Researcher: A phenylalanine sits on a strand at one end of the site on our target, a bacterial thioesterase-like protein.

The target sequence is: MSAGIVAPFDAYGARVRPEWIDHNGHMNMGYYLVVFDLASDEFWRWIGLDDAHRRGRRVTTFCLEAHVTYHREVREGDPLRFRTRLLAHDVKRVHFFHEMLHAAQGYLAATNEVLSLHVSLETRRGAPMAPEILERLARIQAAHAGLPRPPQVGRTMGLGAAPTTR

The starting 71-residue minibinder is: GFEEMLESLEKLAKKLRALSPNLSAEVDVEPNEDADDDDDPPYSASLRWRFHDEDFDAFDINKKIFALLLS

Predicted complex (target, then binder):
Amino acid sequence: MSAGIVAPFDAYGARVRPEWIDHNGHMNMGYYLVVFDLASDEFWRWIGLDDAHRRGRRVTTFCLEAHVTYHREVREGDPLRFRTRLLAHDVKRVHFFHEMLHAAQGYLAATNEVLSLHVSLETRRGAPMAPEILERLARIQAAHAGLPRPPQVGRTMGLGAAPTTR
Amino acid sequence: GFEEMLESLEKLAKKLRALSPNLSAEVDVEPNEDADDDDDPPYSASLRWRFHDEDFDAFDINKKIFALLLS
């Protein structure tokens, strides 16, 4: 039974640090990706792919594709909270989606759609996840299946392009 | 502003593409369908990157991506 599986996963939060801020006082665009990667680490840990598992099985995860959408700026010291949902998985890949929210004001600052690959450190290639991880992912997938599909997921390069200069 | 953000994202995308011939990066403008009041901008910017060769040393490319992001 998937009782007790939170949907979406929402245990990670952070504050915007001074080192994330560029010379213009805005959060550096690259640091959005770094902070989202921290949220991914917490999601992997929650799945069961924590440091002990990674070391013991000699595995890691790599981001193959990321699609970050920037909605509203955040400022130094702002409290952030994250929601993460599982979109799909197979034996060696996991597709998931993060929302970065201003924790006090409630607005959506950014999103990140991620496709990640489970990798053997021995071969440096994609490898199936351990059975206990796959069983956990199946339960999470069932728990997250009823969540509305985010509008940012699966957007192609041309869909939002303004008919600009023409 | 939004225009400044797009310029920053284009510079980042250019740097990402330079890391590997197997790494693509694109900046786009998308409708902000989550806009729920007059103060929300009508468009949002996005950055997509993708590594096209999962059989070769994706570990080293990921390390290079994050080293770039931290610089």

How do they meet?

Modeller: The binder's second strand pairs with the target's strand from Leu64 to Tyr70, and its helices cover target Met29, Val34 and that phenylalanine, Phe62. All structures and binding outcomes here come from computation, not measurement.

Researcher: Take P31G, D34I, D36E and F66Y. Binder Pro31 has no steady partner, Asp34 hydrogen-bonds to target Gln152, Asp36 pairs with Arg72 and Phe66 rests against Asp37. Does this variant hold on any differently?

Modeller: Not really, as predicted. Gly31's backbone bonds to target Arg155, Ile34 meets His71 and Leu108, and Tyr66 hydrogen-bonds to Asp37, but Glu36 loses Arg72. Gains and losses may cancel.

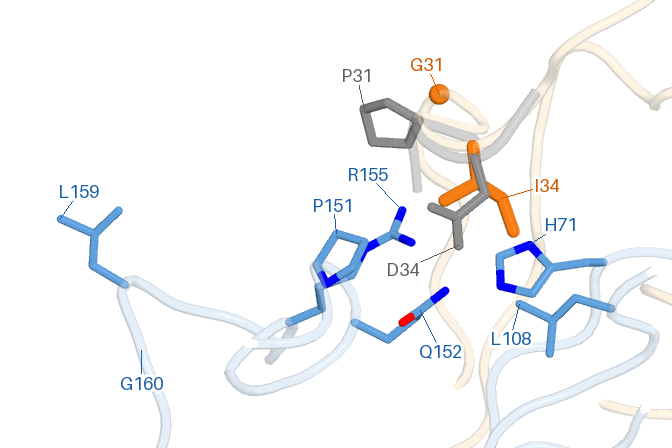
D34I and P31G near target His71, Leu108 and Arg155, with old side chains gray, new ones orange and target residues blue. Only one of the repeated predictions is pictured each time, with dashes for its possible hydrogen bonds; some don't hold up in repeat predictions, and the text doesn't count them.

Researcher: In S8A and R48Y, binder Ser8 grazes target Met29, while Arg48 forms a salt bridge with Glu65 and lies against His67. Better or worse?

Modeller: Neither, by prediction. Ala8 still grazes Met29. Tyr48 keeps His67 and hydrogen-bonds to Glu65, so the charge seems dispensable.

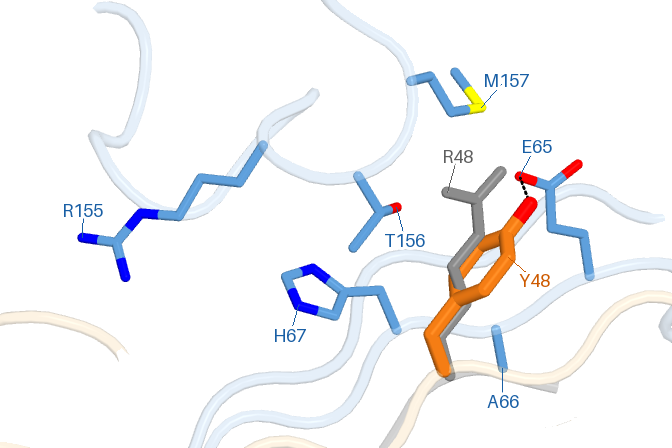
R48Y beside target Glu65 and His67.

Researcher: With L47A and N62Y, binder Leu47 pairs through its backbone with target Val68, and Asn62 touches target Phe62. Is binding preserved, improved or reduced?

Modeller: Predicted binding is greatly reduced. Both contacts persist, but binder Ser46 loses target Thr69 and Trp49 loses Leu64. A smaller side chain at 47 may support the strand poorly, or the tyrosine may crowd it.

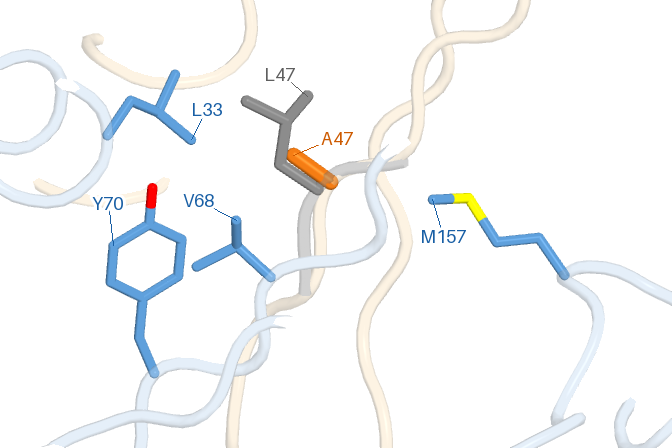
L47A near target Leu33, Val68 and Tyr70.

Researcher: R48M and N62M replace the arginine at target Glu65 and His67, and the asparagine at Phe62. Is this a stronger binder?

Modeller: No, it is expected to bind about as well. Met48 touches target His67 and Met157, perhaps offsetting the lost salt bridge, and Met62 stays against Phe62.

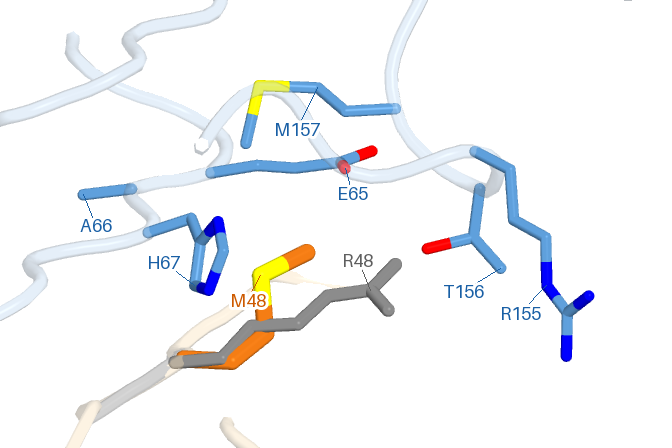
R48M among target Glu65, His67 and Met157.

Researcher: Consider D28E, D34E, L47A and F59L. Binder Asp28 skims target Thr156 to Gly158, Asp34 bonds to Gln152, Leu47 pairs with Val68, and Phe59 contacts Phe62, Leu121 and Arg124. How would you classify binding?

Modeller: Decreased, in the model. Glu28 has no partner, Glu34 meets target His71 and Leu108, Ala47 keeps its pairing, and Leu59 retains only Leu121. L47A recurs in a weaker variant, making it suspect, though it isn't isolated.

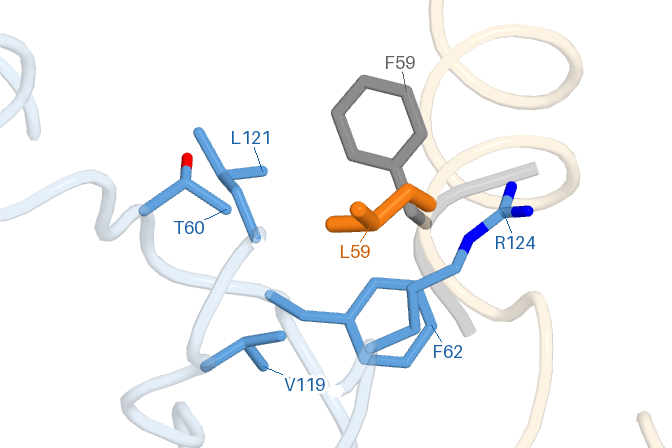
F59L near target Phe62, Leu121 and Arg124.

Researcher: For F56R and A58L, binder Phe56 brushes target Arg125 and Ala58 touches Phe62. Does the hold change?

Modeller: Yes, it is predicted to hold better, making this the best design so far. Arg56 only brushes target Arg124 and Arg125, Leu58 lies against Phe62, and binder Phe59 gains Val119. Fuller nonpolar cover plausibly helps, though either substitution could be responsible.

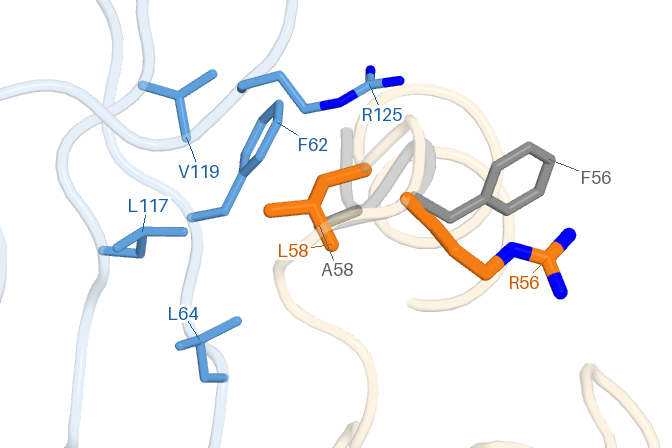
A58L and F56R near target Phe62, Val119 and Arg125.

Researcher: Now E4L, M5Q, E33Q and R56W. Binder Glu4 grazes target His26, Met5 contacts Met29 and Tyr70, Glu33 is free, and Arg56 brushes Arg124 and Arg125. Better or worse than the best design so far?

Modeller: Predicted worse. Leu4 and Gln33 have no partners, Trp56 just skims target Arg124, and Gln5 loses Tyr70. Polar glutamine may suit that greasy patch poorly, but the binder's loop from 54 to 57 also sheds contacts.

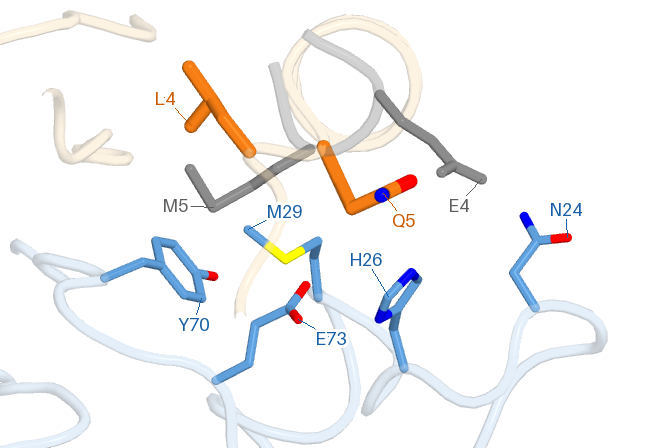
M5Q and E4L near target His26, Met29 and Tyr70.

Researcher: In E26Q, N32G, P41Y and D57E, binder Glu26 touches target Met157, Asn32 and Pro41 graze His71, and Asp57 pairs with Arg124. What happens to binding?

Modeller: It is preserved in the prediction. None of the new residues keeps a steady contact, but binder Asp55 gains a salt bridge with target Arg125, which may compensate.

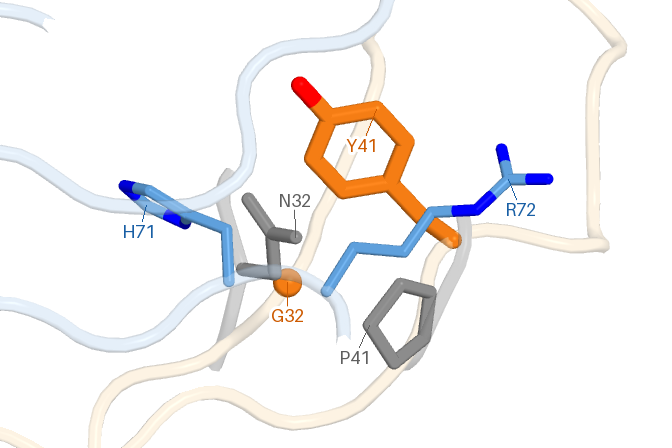
P41Y and N32G near target His71 and Arg72.

Researcher: R48M comes with D55M. Binder Arg48 engages target Glu65 and His67, and Asp55 has a backbone hydrogen bond to Arg125. Is it stronger?

Modeller: No, it is modelled as weaker. Met48 touches target His67 and Met157, Met55 meets Leu117, and binder Asp57 loses Arg124. R48M was tolerated earlier, so I suspect D55M disturbs the loop, though the background differs.

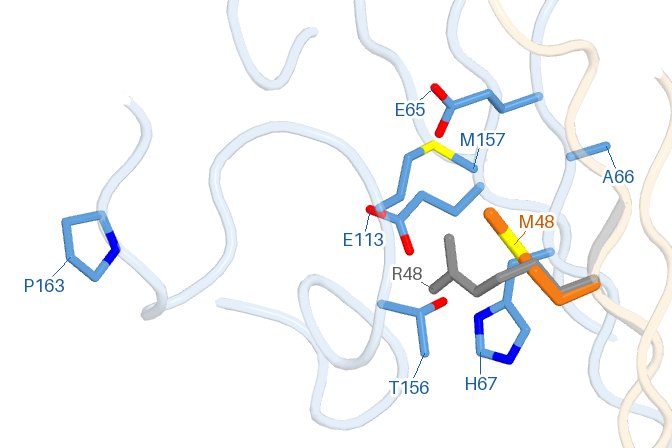
R48M near target Glu65, His67 and Met157.

Researcher: For S8K and L70R, binder Ser8 grazes target Met29, and Leu70 rests on Tyr31 and Val34. Is binding increased, decreased or unchanged?

Modeller: Predicted binding is increased, and this becomes the best design so far. Lys8 forms a salt bridge with target Asp22, Arg70 keeps both contacts, and binder Phe66 gains Val34. The charge pair is a plausible cause, though the substitutions aren't separated.

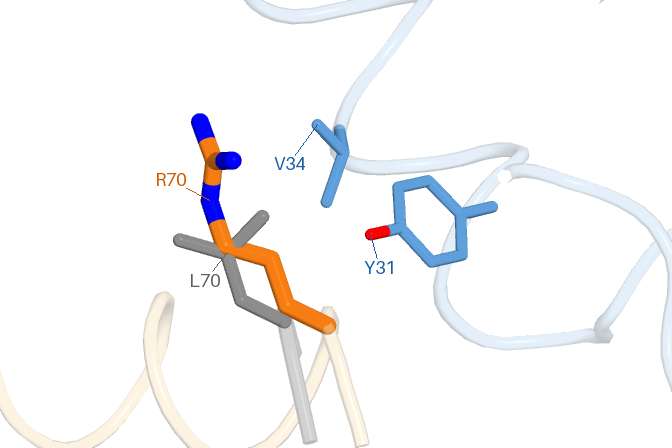
L70R beside target Tyr31 and Val34.

Researcher: Take L12Y and W49F. Binder Leu12 touches target Met29, and Trp49 lies along Cys63 to Ala66. Does it hold differently?

Modeller: Yes, it loses hold in the prediction. Tyr12 adds target Gly30 and a hydrogen bond to Asn28. Phe49 keeps Cys63 and Ala66, trading Leu64 and Glu65 for Leu33. The contacts don't clearly explain the drop.

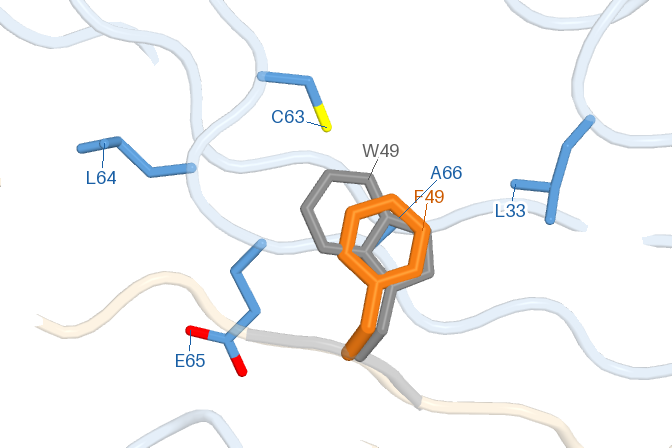
W49F near target Leu33, Cys63 and Ala66.

Researcher: Next come D34E, S44A, W49F and F51D. Binder Asp34 is now unpartnered, Ser44 skims target Thr69 to His71, Trp49 lies along Cys63 to Ala66, and Phe51 pairs with Leu64's backbone. Better or worse?

Modeller: Predicted better, so all four enter the best design so far. Glu34 reaches target His71 and Leu108, Phe49 meets Leu33, and Ala44 and Asp51 keep the old contacts. Binder Glu30 and Asn32 gain hydrogen bonds to His67 and His71. Those additions may help, but W49F and D34E also appear in weaker variants, so neither earns sole credit.

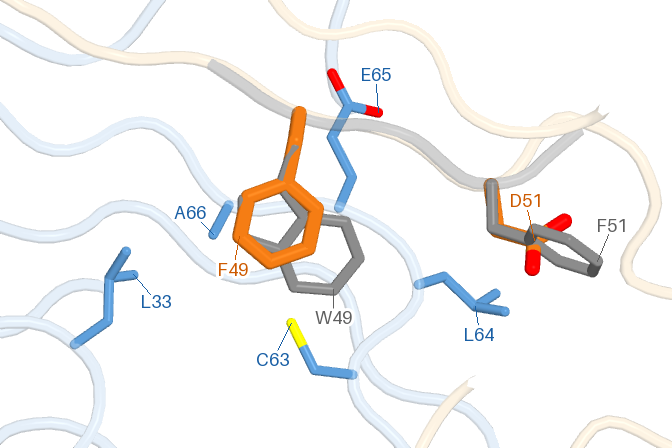
W49F and F51D near target Leu33 and Cys63 to Ala66.

Researcher: In S46D, L47N, D51N and E54L, binder Ser46 touches target Thr69, Leu47 and Asp51 pair with Val68 and Leu64, and Glu54 touches Leu64. Is binding preserved, improved or reduced?

Modeller: Sharply reduced by prediction, with no reliable bound arrangement to read contacts from. Aspartate and asparagine generally favor strands poorly, so placing them at 46 and 47 may undermine the pairing.

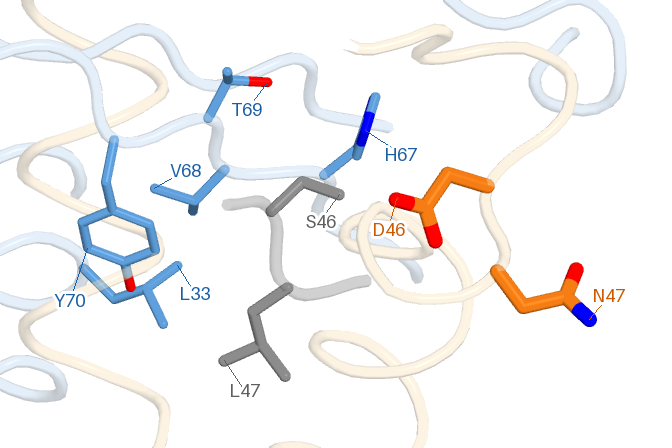
L47N and S46D, overlaid on the earlier design's pose, near target Val68, Thr69 and Tyr70.

Researcher: E4A and E7A replace binder glutamates with no steady target contact. Is this variant stronger?

Modeller: No, predicted binding is about the same. The alanines make no contact either, so these positions probably matter little.

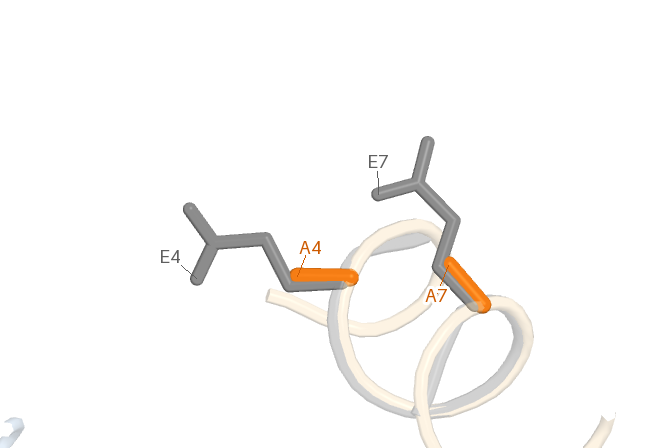
E4A and E7A, with no target residue near enough to draw.

Researcher: With E33I and F59A, binder Glu33 grazes target Pro151, and Phe59 contacts Thr60, Phe62, Val119, Leu121 and Arg124. How do you classify binding?

Modeller: Unchanged, as computed. Ala59 keeps only target Phe62, while Ile33 settles against Pro151 and binder Asn62 bonds to Cys63's backbone. Either these compensate or the ring matters less than its contacts suggest.

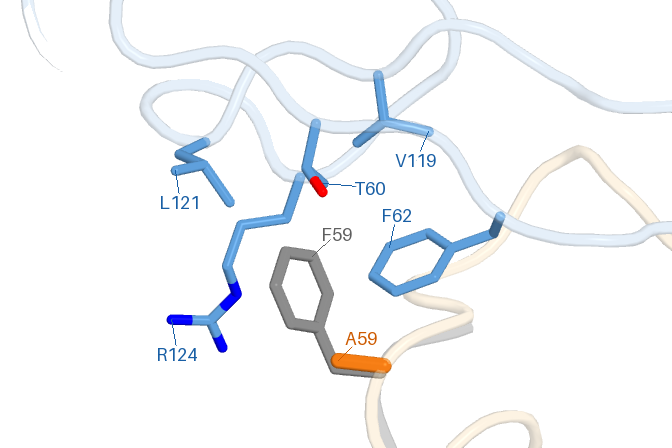
F59A near target Phe62, Val119 and Leu121.

Researcher: For L12Y and D40V, binder Leu12 touches target Met29 and Asp40 pairs with Arg72. Does the hold change?

Modeller: Not really, the prediction says. Tyr12 again adds target Asn28 and Gly30, and Val40 touches Arg72 without a salt bridge. The tyrosine's extra contacts bring no evident benefit in either variant.

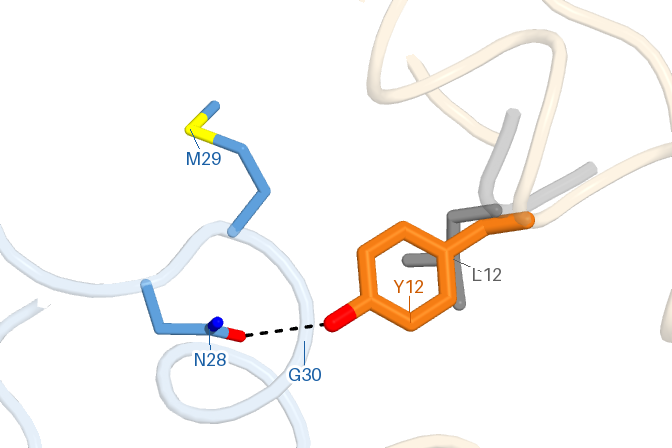
L12Y beside target Asn28, Met29 and Gly30.

Researcher: Consider K8T, A45S, S46Y and L69M. Binder Lys8 engages target Asp22 and Met29, Ala45 pairs with Tyr70, Ser46 touches Thr69, and Leu69 contacts Gly30 and Leu33. Better or worse?

Modeller: Worse, as modelled. Ser45 and Met69 keep their contacts and Tyr46 adds target His67, but Thr8 loses Asp22 and binder Met5 loses Tyr70. That fits a useful salt bridge at 8 without proving it.

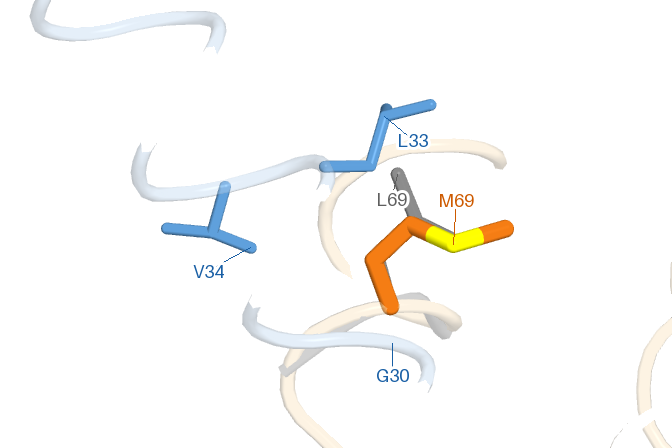
L69M near target Gly30, Leu33 and Val34.

Researcher: D28E and D38P change binder aspartates with no steady partner. What happens to binding?

Modeller: It is predicted to be preserved. Neither new residue engages the target, which probably explains it.

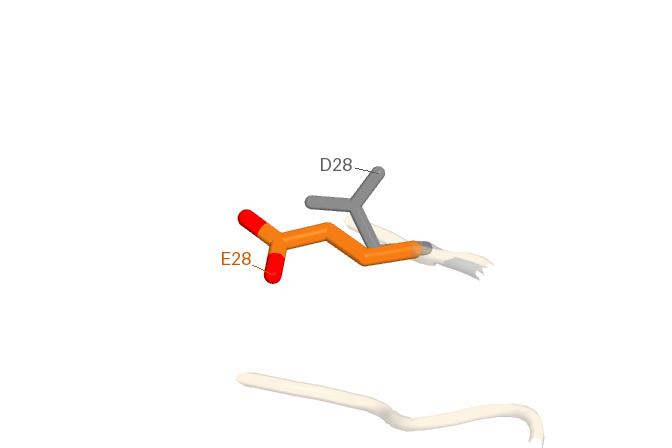
D28E, with no target residue close enough to show.

Researcher: Which design is best overall?

Modeller: The one carrying S8K, D34E, S44A, W49F, F51D, F56R, A58L and L70R. It is predicted to bind far better than the start, with a confidently modelled interface.

Its sequence is: GFEEMLEKLEKLAKKLRALSPNLSAEVDVEPNEEADDDDDPPYAASLRFRDHDEDRDLFDINKKIFALLRS

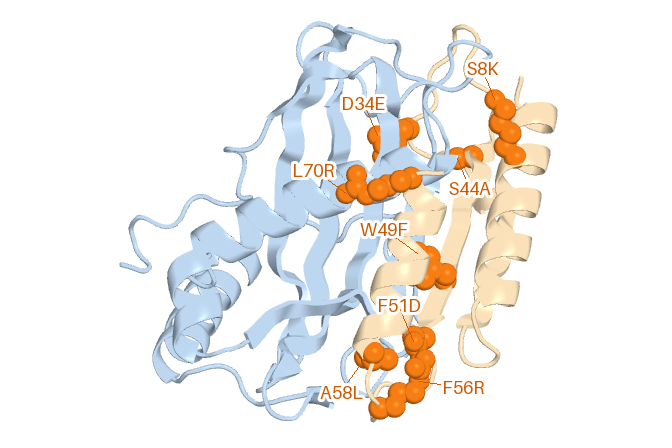
The final complex, with the target pale blue, the binder pale orange and side chains that differ from the start as orange spheres.

Researcher: What does this target want from a binder?

Modeller: The predictions favor a strand whose positions 45, 47, 49 and 51 pair with the backbone of target Tyr70, Val68, Ala66 and Leu64, with leucine at 47 and an aromatic at 49. They favor nonpolar binder residues at 5, 9 and 12 over target Met29, at 58 against Phe62, and at 66 and 69 over the helix bearing Leu33 and Val34. At the rim, the favored design has Lys8 facing target Asp22, Glu34 by His71 and Arg70 along Tyr31.

Binder positions 48 and 59 appear more forgiving. The changes to avoid, each seen only alongside others, are a small or polar residue at 47, glutamine at 5, methionine at 55 and loss of the lysine at 8.